Side-chain substitutions at the interface of an antibody Fv and a cyanobacterial aspartyl protease

The starting design was an antibody Fv that sat against an aspartyl protease from Cyanobacteriota, meeting it with CDR-H2 and CDR-H3 of VH and CDR-L1 and CDR-L3 of VL. Every structure and outcome described here reflects a computational prediction, not a laboratory measurement.

Target sequence: MINGYFGSEGELFFEIDLIAADGSIITVDALLDTGFTDWLAMNIQDAESLNWSFEGEREMKTARGTANFNLYRGSISFEGEPLNIPVLVGEDISEILIGLPWLERWRLVVDKPANLLTLGS

Starting design: VH: QVQLVQSGAEVKKPGASVKVSCKAFGYTFLDYVIHWVRQAPGQGLEWVGWINALLIQIRYAQKFQGRVTMTRDTSISTAYMELSRLRSDDTAVYYCARAKRSSPRILDSWGQGTMVTVSS VL: DIQMTQSPSSVSASVGDRVTIACQASQYVSSYVNWYQQRPGKAPQLLIYAASTLQSGVPSRFSGSGSGTDFTLTINSLQPEDFATYYCQQGHSSWSTFGGGTKLEIK

Co-folded model of the target and the binder:
């Protein structure tokens, strides 16, 4: 279980561990978005810096119509468990996003009055 | 031995911009984030922001949002902070400091500071 | 932003005295509070991290404690080199903040 923090507009931030292709651990500040249906999204420069492998394109419907995102194969470590995951990658993504697949596996607690934000088992 | 060496003192007029550099020695630049912290004469420490050396992630204090830009050049192990539309209350010593990626908010080594004076 | 309120703003003490400096966060910061020492004309130096862990090379007369919102730095048996300004800093949020500082002066 990890403690997160609220952003200035109430955003849900957590530090998560990414595993670069060379096996090194990179701790990053991730924005949890419950409207995001995939594991992870990031800027293409970051995916390339982690030396993760391109796997193709994925078409997605957005509020502005249909857009294509690059799919990469990446890795995370959470609560001592390494996982290989698909990663959405684009040039216009400025944050590292985490989405609903995290909540299928780990419990999210959001209690703004108590200033409590946690993710984990 | 770990060292952060900053650029020299600057004198600027109101409305100008300043760019301060911070060159890293004695450690692997990509393993750390760089924070910027300022101190007005006779005043306390004020956090300005941080930049990741490996990734593009950046955070700015709300007070500086829209006036500060942080960049880095990994080929020469150097971080930069640029502050625009300077005013007299931006007069301060500007420090860079590093933090490990695994504990990115613990500032374990500091540069010598760069005095920026803003006067008309 | 998480505000860090540091008290007192200054303290006058003698060599050999025990001094306690307090720092209060405006909201929960767990144990993610660090302490820095700044001697006149010098850059700050890390003294304590994670509320209570001494940085390498820091004398054992320094100690830190606290969790949640209330934190203290204690210096036992003050030495001449300890007369400096001390700052707390929260590292719980990516938007870090410092306390206002405590100037420790020789009496």
């Amino acid at each position: 279980m990890i403690n997160g923090y609220f952003g200035s507009e109430g955003e849900l931030f957590f530090e998560i561990d990414l595993i670069a292709a060379d096996g090194s651990i990179i701790t990053v500040d991730a924005l949890l978005d419950t409207g995001f249906t995939d594991w992870l999204a990031m800027n293409i420069q970051d995916a390339e810096s982690l030396n993760w492998s391109f796997e193709g394109e994925r078409e997605m419907k957005t509020a502005r119509g249909t857009a294509n995102f690059n799919l990469y194969r990446g890795s995370i470590s959470f609560e001592g468990e390494p996982l290989n995951i698909p990663v959405l990658v684009g040039e216009d993504i400025s944050e590292i996003l985490i989405g609903l697949p995290w909540l299928e596996r780990w419990r999210l607690v959001v209690d703004k009055p108590a200033n409590l934000l946690t993710l984990g088992s | 031995q770990v060292q952060l060496v900053q650029s020299g003192a600057e004198v600027k007029k109101p409305g100008a911009s300043v760019k301060v550099s911070c060159k890293a020695f004695g450690y692997t630049f990509l393993d750390y984030v760089i924070h910027w912290v300022r101190q007005a004469p006779g005043q306390g420490l004020e956090w300005v922001g941080w930049i990741n050396a490996l990734l593009i992630q950046i955070r700015y204090a709300q007070k500086f949002q829209g006036r500060v830009t942080m960049t880095r050049d990994t080929s020469i192990s150097t971080a930069y902070m640029e502050l625009s539309r300077l005013r007299s209350d931006d007069t301060a010593v500007y420090y860079c400091a590093r933090a490990k990626r695994s504990s990115p908010r613990i500032l374990d080594s500091w540069g010598q500071g760069t005095m920026v004076t803003v006067s008309s | 932003d998480i505000q860090m309120t540091q008290s007192p703003s200054s303290v006058s003490a003698s060599v050999g005295d025990r001094v306690t400096i307090a720092c209060q966060a405006s909201q929960y910061v767990s144990s993610y509070v660090n302490w820095y020492q700044q001697r006149p004309g010098k850059a700050p130096q890390l003294l304590i991290y994670a509320a209570s862990t001494l940085q390498s090379g820091v004398p054992s007369r320094f100690s830190g404690s606290g969790s949640g919102t209330d934190f203290t730095l204690t210096i036992n048996s003050l030495q001449p080199e300890d007369f400096a300004t001390y700052y707390c800093q929260q590292g719980h949020s990516s938007w870090s903040t410092f306390g206002g500082g405590t100037k420790l002066e020789i009496k």

Residues were numbered sequentially along each chain, not by an antibody convention. VH Leu54, Leu55 and Ile56 lay across target Ile26, Asn43 and the helical residues Gln45, Asp46, Ser49 and Leu50. VH Gln57 and Arg59 both met target Asp29, while VH Arg101 rested on target Ile26 and VH Arg105 paired with target Glu15. VL residues 92 to 95 gathered around Tyr5, on a strand of the target, and VL Gln27 touched target Asn115. This design served as the initial running best.

The first substitution, VH I56L in CDR-H2, was predicted to be neutral. Like isoleucine, leucine lay against target Asn43 and Gln45 and made a backbone hydrogen bond to Asp46. It also packed against Asp46, but the two aliphatic isomers appeared interchangeable here, and isoleucine was retained.

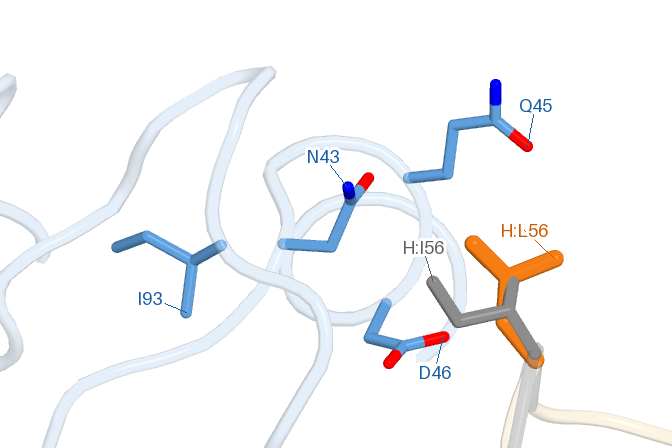
VH I56L beside target Asn43, Gln45, Asp46 and Ile93, with the old side chain in gray, the new one in orange and target residues in blue. Only one of the repeated predictions is pictured each time, with dashes for its possible hydrogen bonds; the text goes by what most predictions agree on, which may be fewer bonds.

With VH R101W in CDR-H3, predicted affinity stayed about the same, and the running best did not change. Tryptophan rested on target Ile26 as arginine had, and VH Arg59 gained packing against target Asp29. This suggested that the contact with Ile26 needed only nonpolar surface, which either side chain could supply.

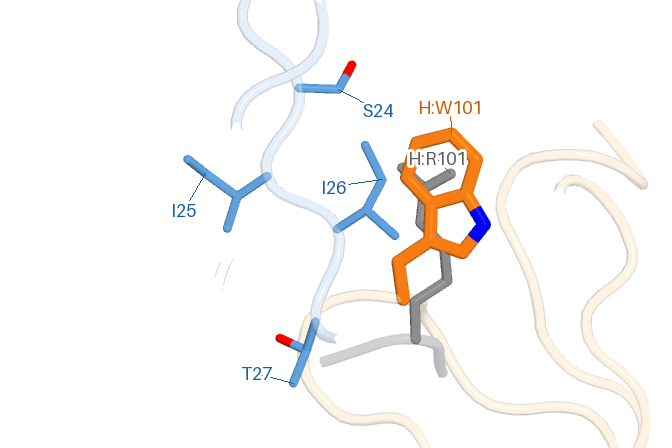
VH R101W with target Ser24, Ile25, Ile26 and Thr27.

VH Q57D was predicted to impair binding severely. Glutamine had packed against target Asp29 and hydrogen-bonded to its backbone, whereas the aspartate design could not be placed reliably. Aspartate is shorter and lacks the amide donor, and it would probably have been repelled by target Asp29 and Glu95.

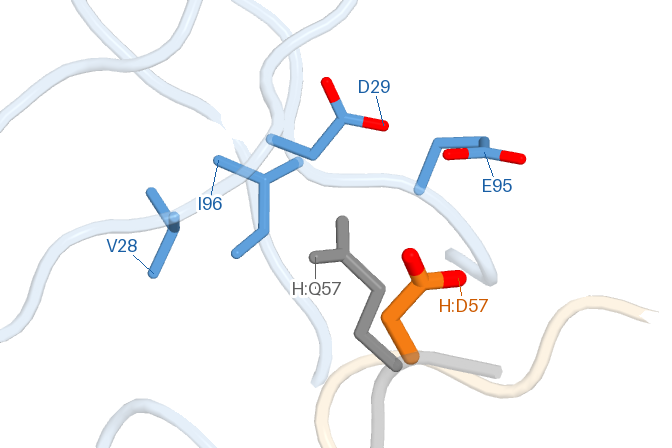
VH Q57D laid onto the earlier design's pose, with target Val28, Asp29, Glu95 and Ile96.

VH L55E produced a large predicted loss. Leucine had nestled against target Ile26, Asp46 and Leu50, between a strand and a helix, and with glutamate no dependable binding mode emerged. A carboxylate would presumably be costly to bury among aliphatic side chains, especially beside another acid.

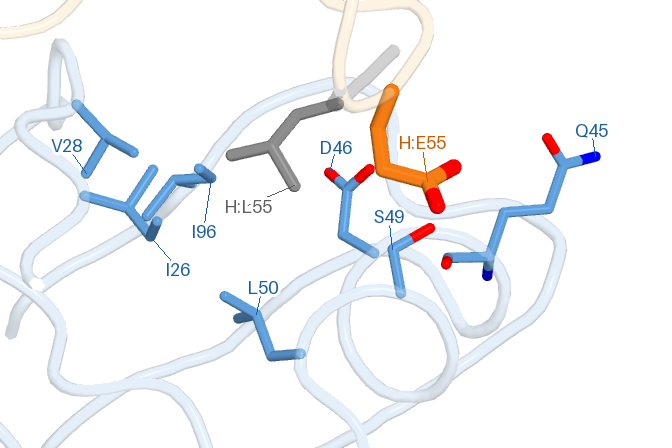
VH L55E laid onto the earlier design's pose, with target residues including Ile26, Asp46 and Leu50.

In CDR-L3, VL S93D was computed to be unfavorable. Serine had lain against target Tyr5, and the aspartate design had no well-defined position on the target. Either the added bulk or the charge might have disturbed that close approach.

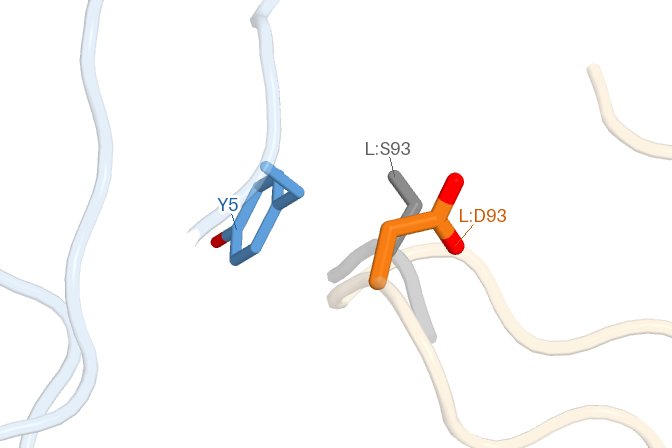
VL S93D next to target Tyr5.

Predicted affinity decreased sharply with VH R59M. Arginine had formed salt bridges from CDR-H2 to target Asp29 and Glu95, and once it was replaced the complex became uncertain. Methionine is also long and flexible but carries no charge, so the pairing with these acids was probably what mattered.

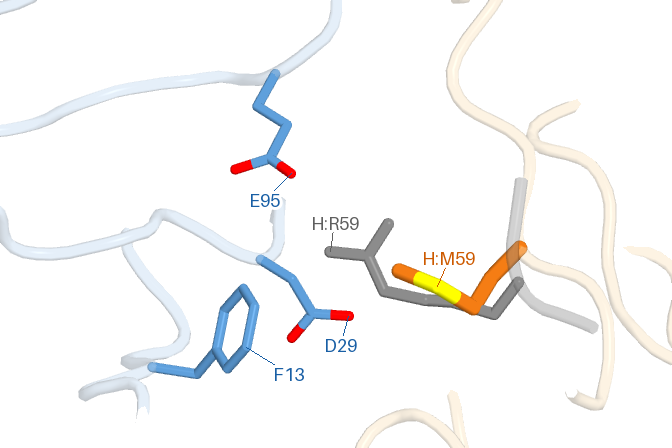
VH R59M with target Phe13, Asp29 and Glu95.

VL S94R was predicted to be strongly deleterious. Serine had hydrogen-bonded to target Tyr5 and Asp29 while touching the tyrosine, and the arginine design yielded no trustworthy arrangement. Although arginine could in principle pair with Asp29, it was probably too large for a site that a short hydroxyl side chain had filled.

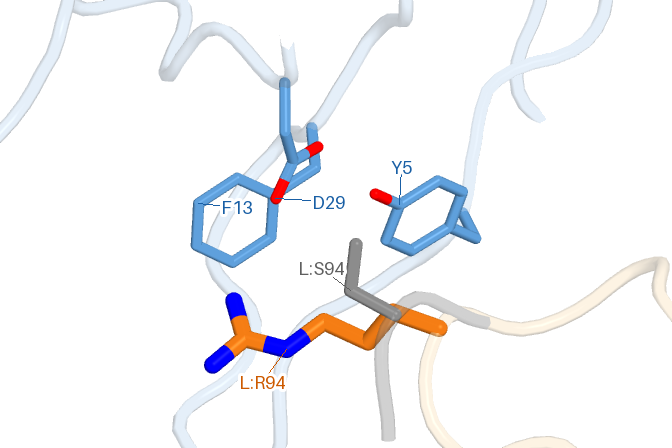
VL S94R with target Tyr5, Phe13 and Asp29.

VL S93N gave a large predicted loss. The serine contact with target Tyr5 gave way to a complex too uncertain to interpret. Because neutral asparagine fared even worse than the similarly sized aspartate, size or local loop geometry seemed a likelier constraint than charge.

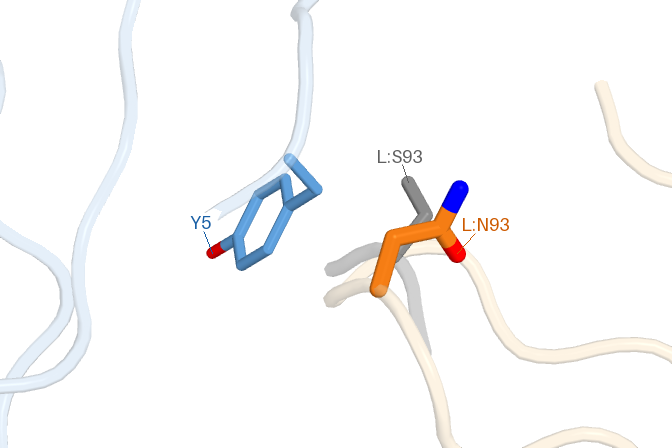
VL S93N beside target Tyr5.

The VH I56E design was computed to be highly unfavorable. Isoleucine had covered target Asn43 and Gln45 with its backbone bonded to Asp46, but the glutamate design found no settled orientation. Since leucine had been tolerated, the position appeared to accept a change of nonpolar shape but not an acid near Asp46.

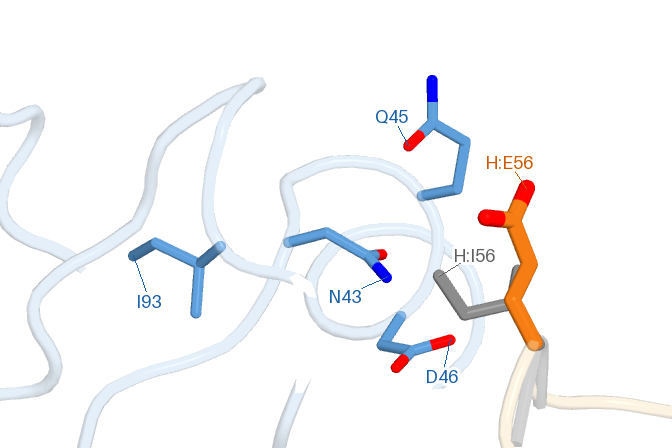
VH I56E with target Asn43, Gln45, Asp46 and Ile93.

VL H92F was predicted to improve binding, and it replaced the starting design as the running best. Histidine had hydrogen-bonded to the backbone of target Gly4 and touched Tyr5. Phenylalanine gave up that bond and instead lay across Asn3, Gly4 and Tyr5. Glycine leaves the backbone accessible to a flat ring, and the broader packing apparently outweighed the lost polar contact.

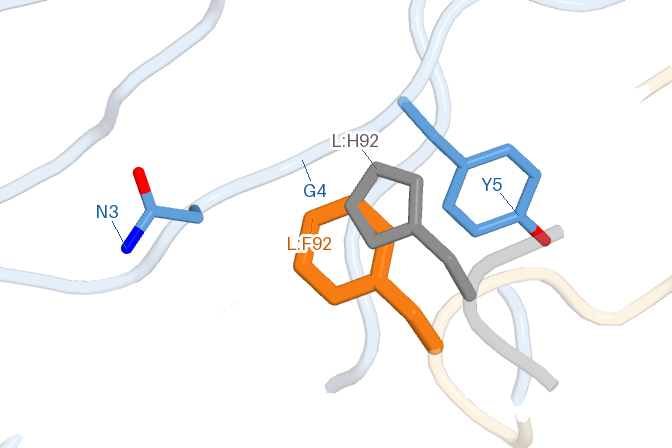
VL H92F with target Asn3, Gly4 and Tyr5.

On this background, VH L55I greatly decreased predicted affinity. Leucine had fitted against target Ile26, Asp46 and Leu50, whereas the isoleucine design could not be positioned with confidence. Isoleucine is similarly hydrophobic but branches closer to the backbone. Taken with the glutamate result, this implied that the site selected for shape as well as nonpolar character.

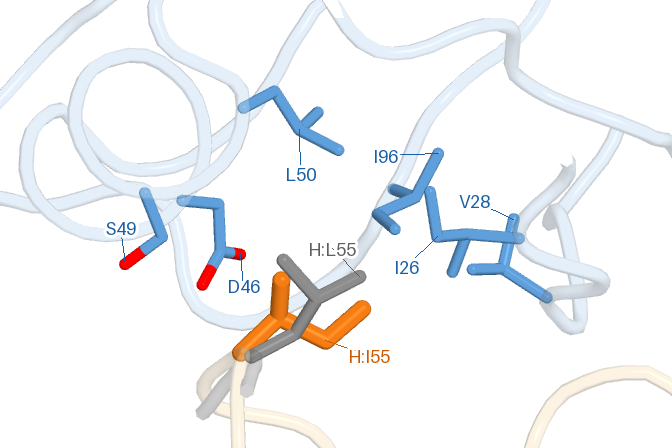
VH L55I among target Ile26, Val28, Asp46, Ser49, Leu50 and Ile96.

VL S94F was predicted to impair binding. In the running best, serine had hydrogen-bonded to target Tyr5 and Asp29, with a further bond from its backbone to Tyr5. The substituted Fv sat differently, placing phenylalanine against target Ile26, Val28, Asp46, Leu50 and Ile96, much of it the patch previously occupied by VH Leu55. As with arginine, a large side chain seemed incompatible with the original arrangement, and the new hydrophobic contacts did not compensate.

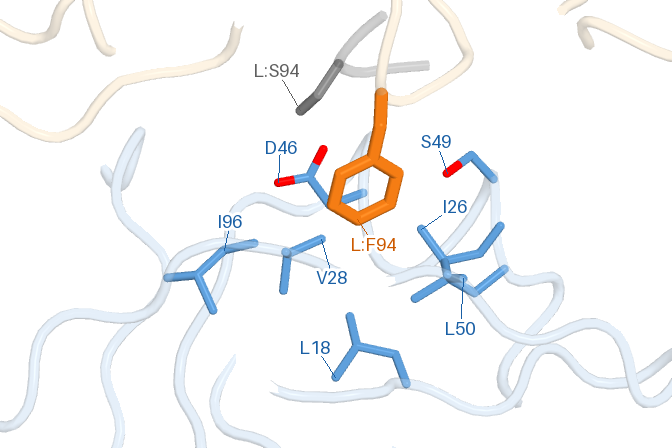
VL S94F with the old binder laid onto the new pose, showing target residues including Ile26, Val28, Asp46, Leu50 and Ile96.

A large predicted loss followed VH L54T. Leucine had contacted target Ile26 and Ser49 and made a backbone hydrogen bond to Ser49, while threonine left the placement of the Fv unresolved. Being shorter, more polar and β-branched, it probably could not span the same surface.

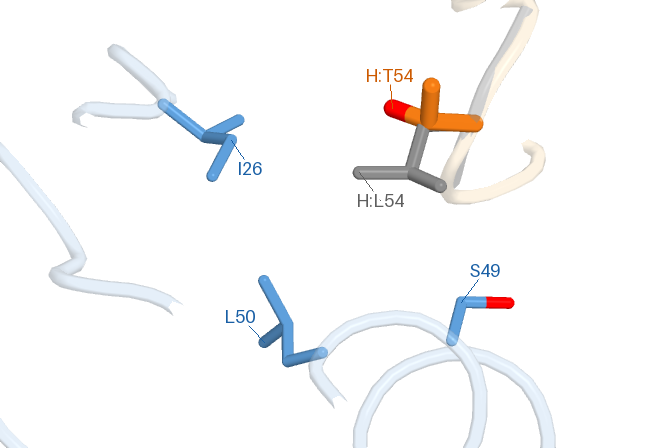
VH L54T laid onto the earlier design's pose, with target Ile26, Ser49 and Leu50.

VH S102D in CDR-H3 was predicted to be beneficial and was carried forward with VL H92F. Serine had only grazed target Thr27, whereas aspartate packed against Ile25 and made a backbone hydrogen bond to Thr27. Meanwhile, VH Arg101 lost a backbone hydrogen bond to target Thr27, and VH Gln57 ceased to pack against target Asp29. No salt bridge appeared, so the gain may have reflected a better seating of the loop along the target strand more than the charge itself.

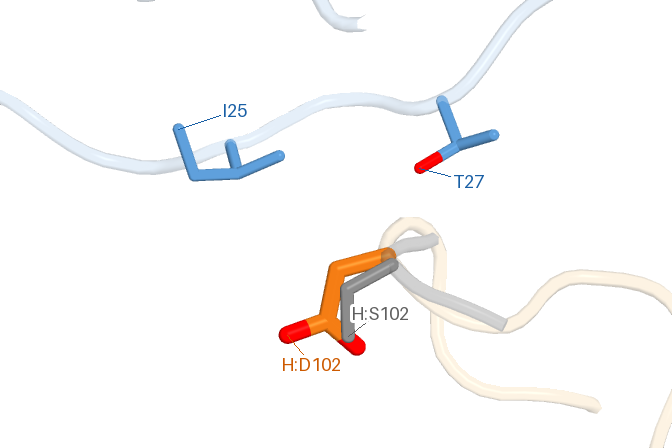
VH S102D with target Ile25 and Thr27.

Predicted affinity increased with VL Y32K in CDR-L1, which was added to the running best. Tyrosine had made only marginal contact with target Glu15, but lysine formed a salt bridge with it. A flexible, positively charged side chain probably complemented this acid better than a phenol ring did.

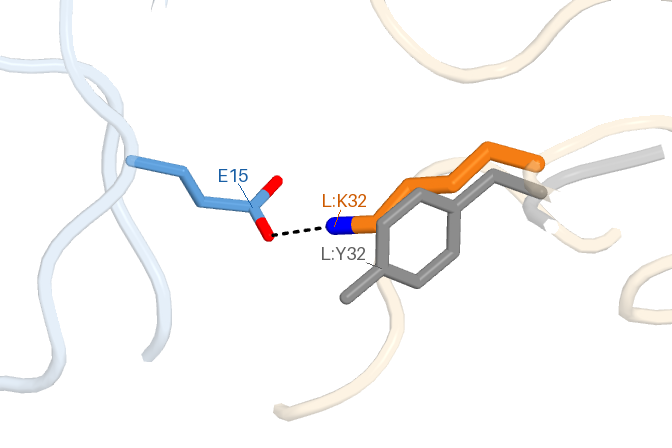
VL Y32K beside target Glu15.

VH Q57R was computed to be unfavorable and was not kept. Arginine exchanged glutamine's hydrogen bond to the target Asp29 backbone for salt bridges with target Asp46 and Glu95, a hydrogen bond to the backbone of target Ser94, and packing against target Glu95 and Ile96. Elsewhere, VL Ser94 lost a hydrogen bond to target Tyr5. These richer contacts did not readily explain the outcome, although the losses with both aspartate and arginine suggested that glutamine's particular fit at Asp29 mattered more than charge.

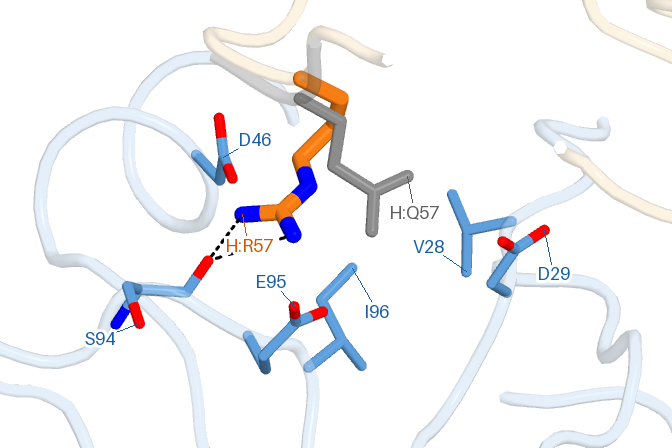
VH Q57R with target Val28, Asp29, Asp46, Ser94, Glu95 and Ile96.

VL S93M was predicted to be severely deleterious. Where serine had sat against target Tyr5, methionine gave no credible model of the complex. Acidic, neutral polar and hydrophobic replacements had thus all lost ground, and because all were larger than serine, limited room was the simplest inference.

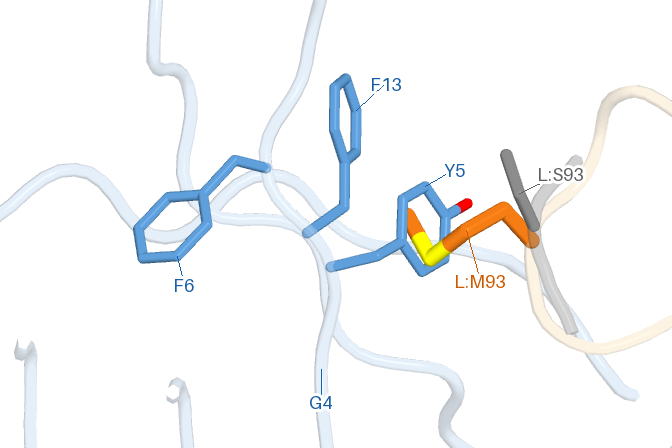
VL S93M laid onto the earlier design's pose, with target Gly4, Tyr5, Phe6 and Phe13.

The best design overall combined VH S102D with VL Y32K/H92F. It showed a large predicted gain over the starting design, and its interface was modelled with confidence. In that model, VL Lys32 and VH Arg105 both paired with target Glu15. VH Arg101 hydrogen-bonded to target Ser24 and, backbone to backbone, to target Thr27, which VH Pro104 also touched. VL Gln27 and Tyr28 hydrogen-bonded to target Asn115 and Asn3, respectively.

Final design: VH: QVQLVQSGAEVKKPGASVKVSCKAFGYTFLDYVIHWVRQAPGQGLEWVGWINALLIQIRYAQKFQGRVTMTRDTSISTAYMELSRLRSDDTAVYYCARAKRDSPRILDSWGQGTMVTVSS VL: DIQMTQSPSSVSASVGDRVTIACQASQYVSSKVNWYQQRPGKAPQLLIYAASTLQSGVPSRFSGSGSGTDFTLTINSLQPEDFATYYCQQGFSSWSTFGGGTKLEIK

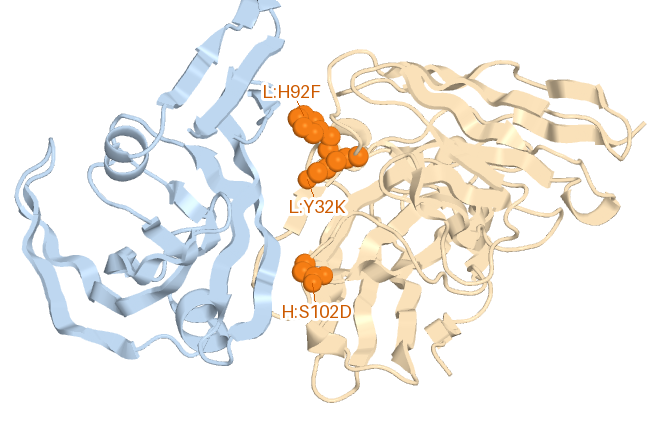
The whole final complex, with the target in pale blue, the binder in pale orange and the side chains that differ from the start as orange spheres.

Taken together, the predictions favored a binder that covered target Ile26 and the neighboring helix with aliphatic side chains: leucine at VH 54 and 55, and isoleucine or leucine at VH 56. Around target Asp29 they favored glutamine at VH 57 for the backbone and arginine at VH 59 for the charge, shared with target Glu95. Target Tyr5 was best met by phenylalanine at VL 92 and small serines at VL 93 and 94, alongside VL Trp95, which was never varied. Lysine at VL 32 suited target Glu15, aspartate at VH 102 suited the strand at target Ile25 and Thr27, and VH 101 accepted arginine or tryptophan. The predictions disfavored acids at VH 55 to 57, β-branched replacements at VH 54 and 55, removal of the charge at VH 59, larger side chains at VL 93 and 94, and arginine at VH 57, despite the salt bridges it offered.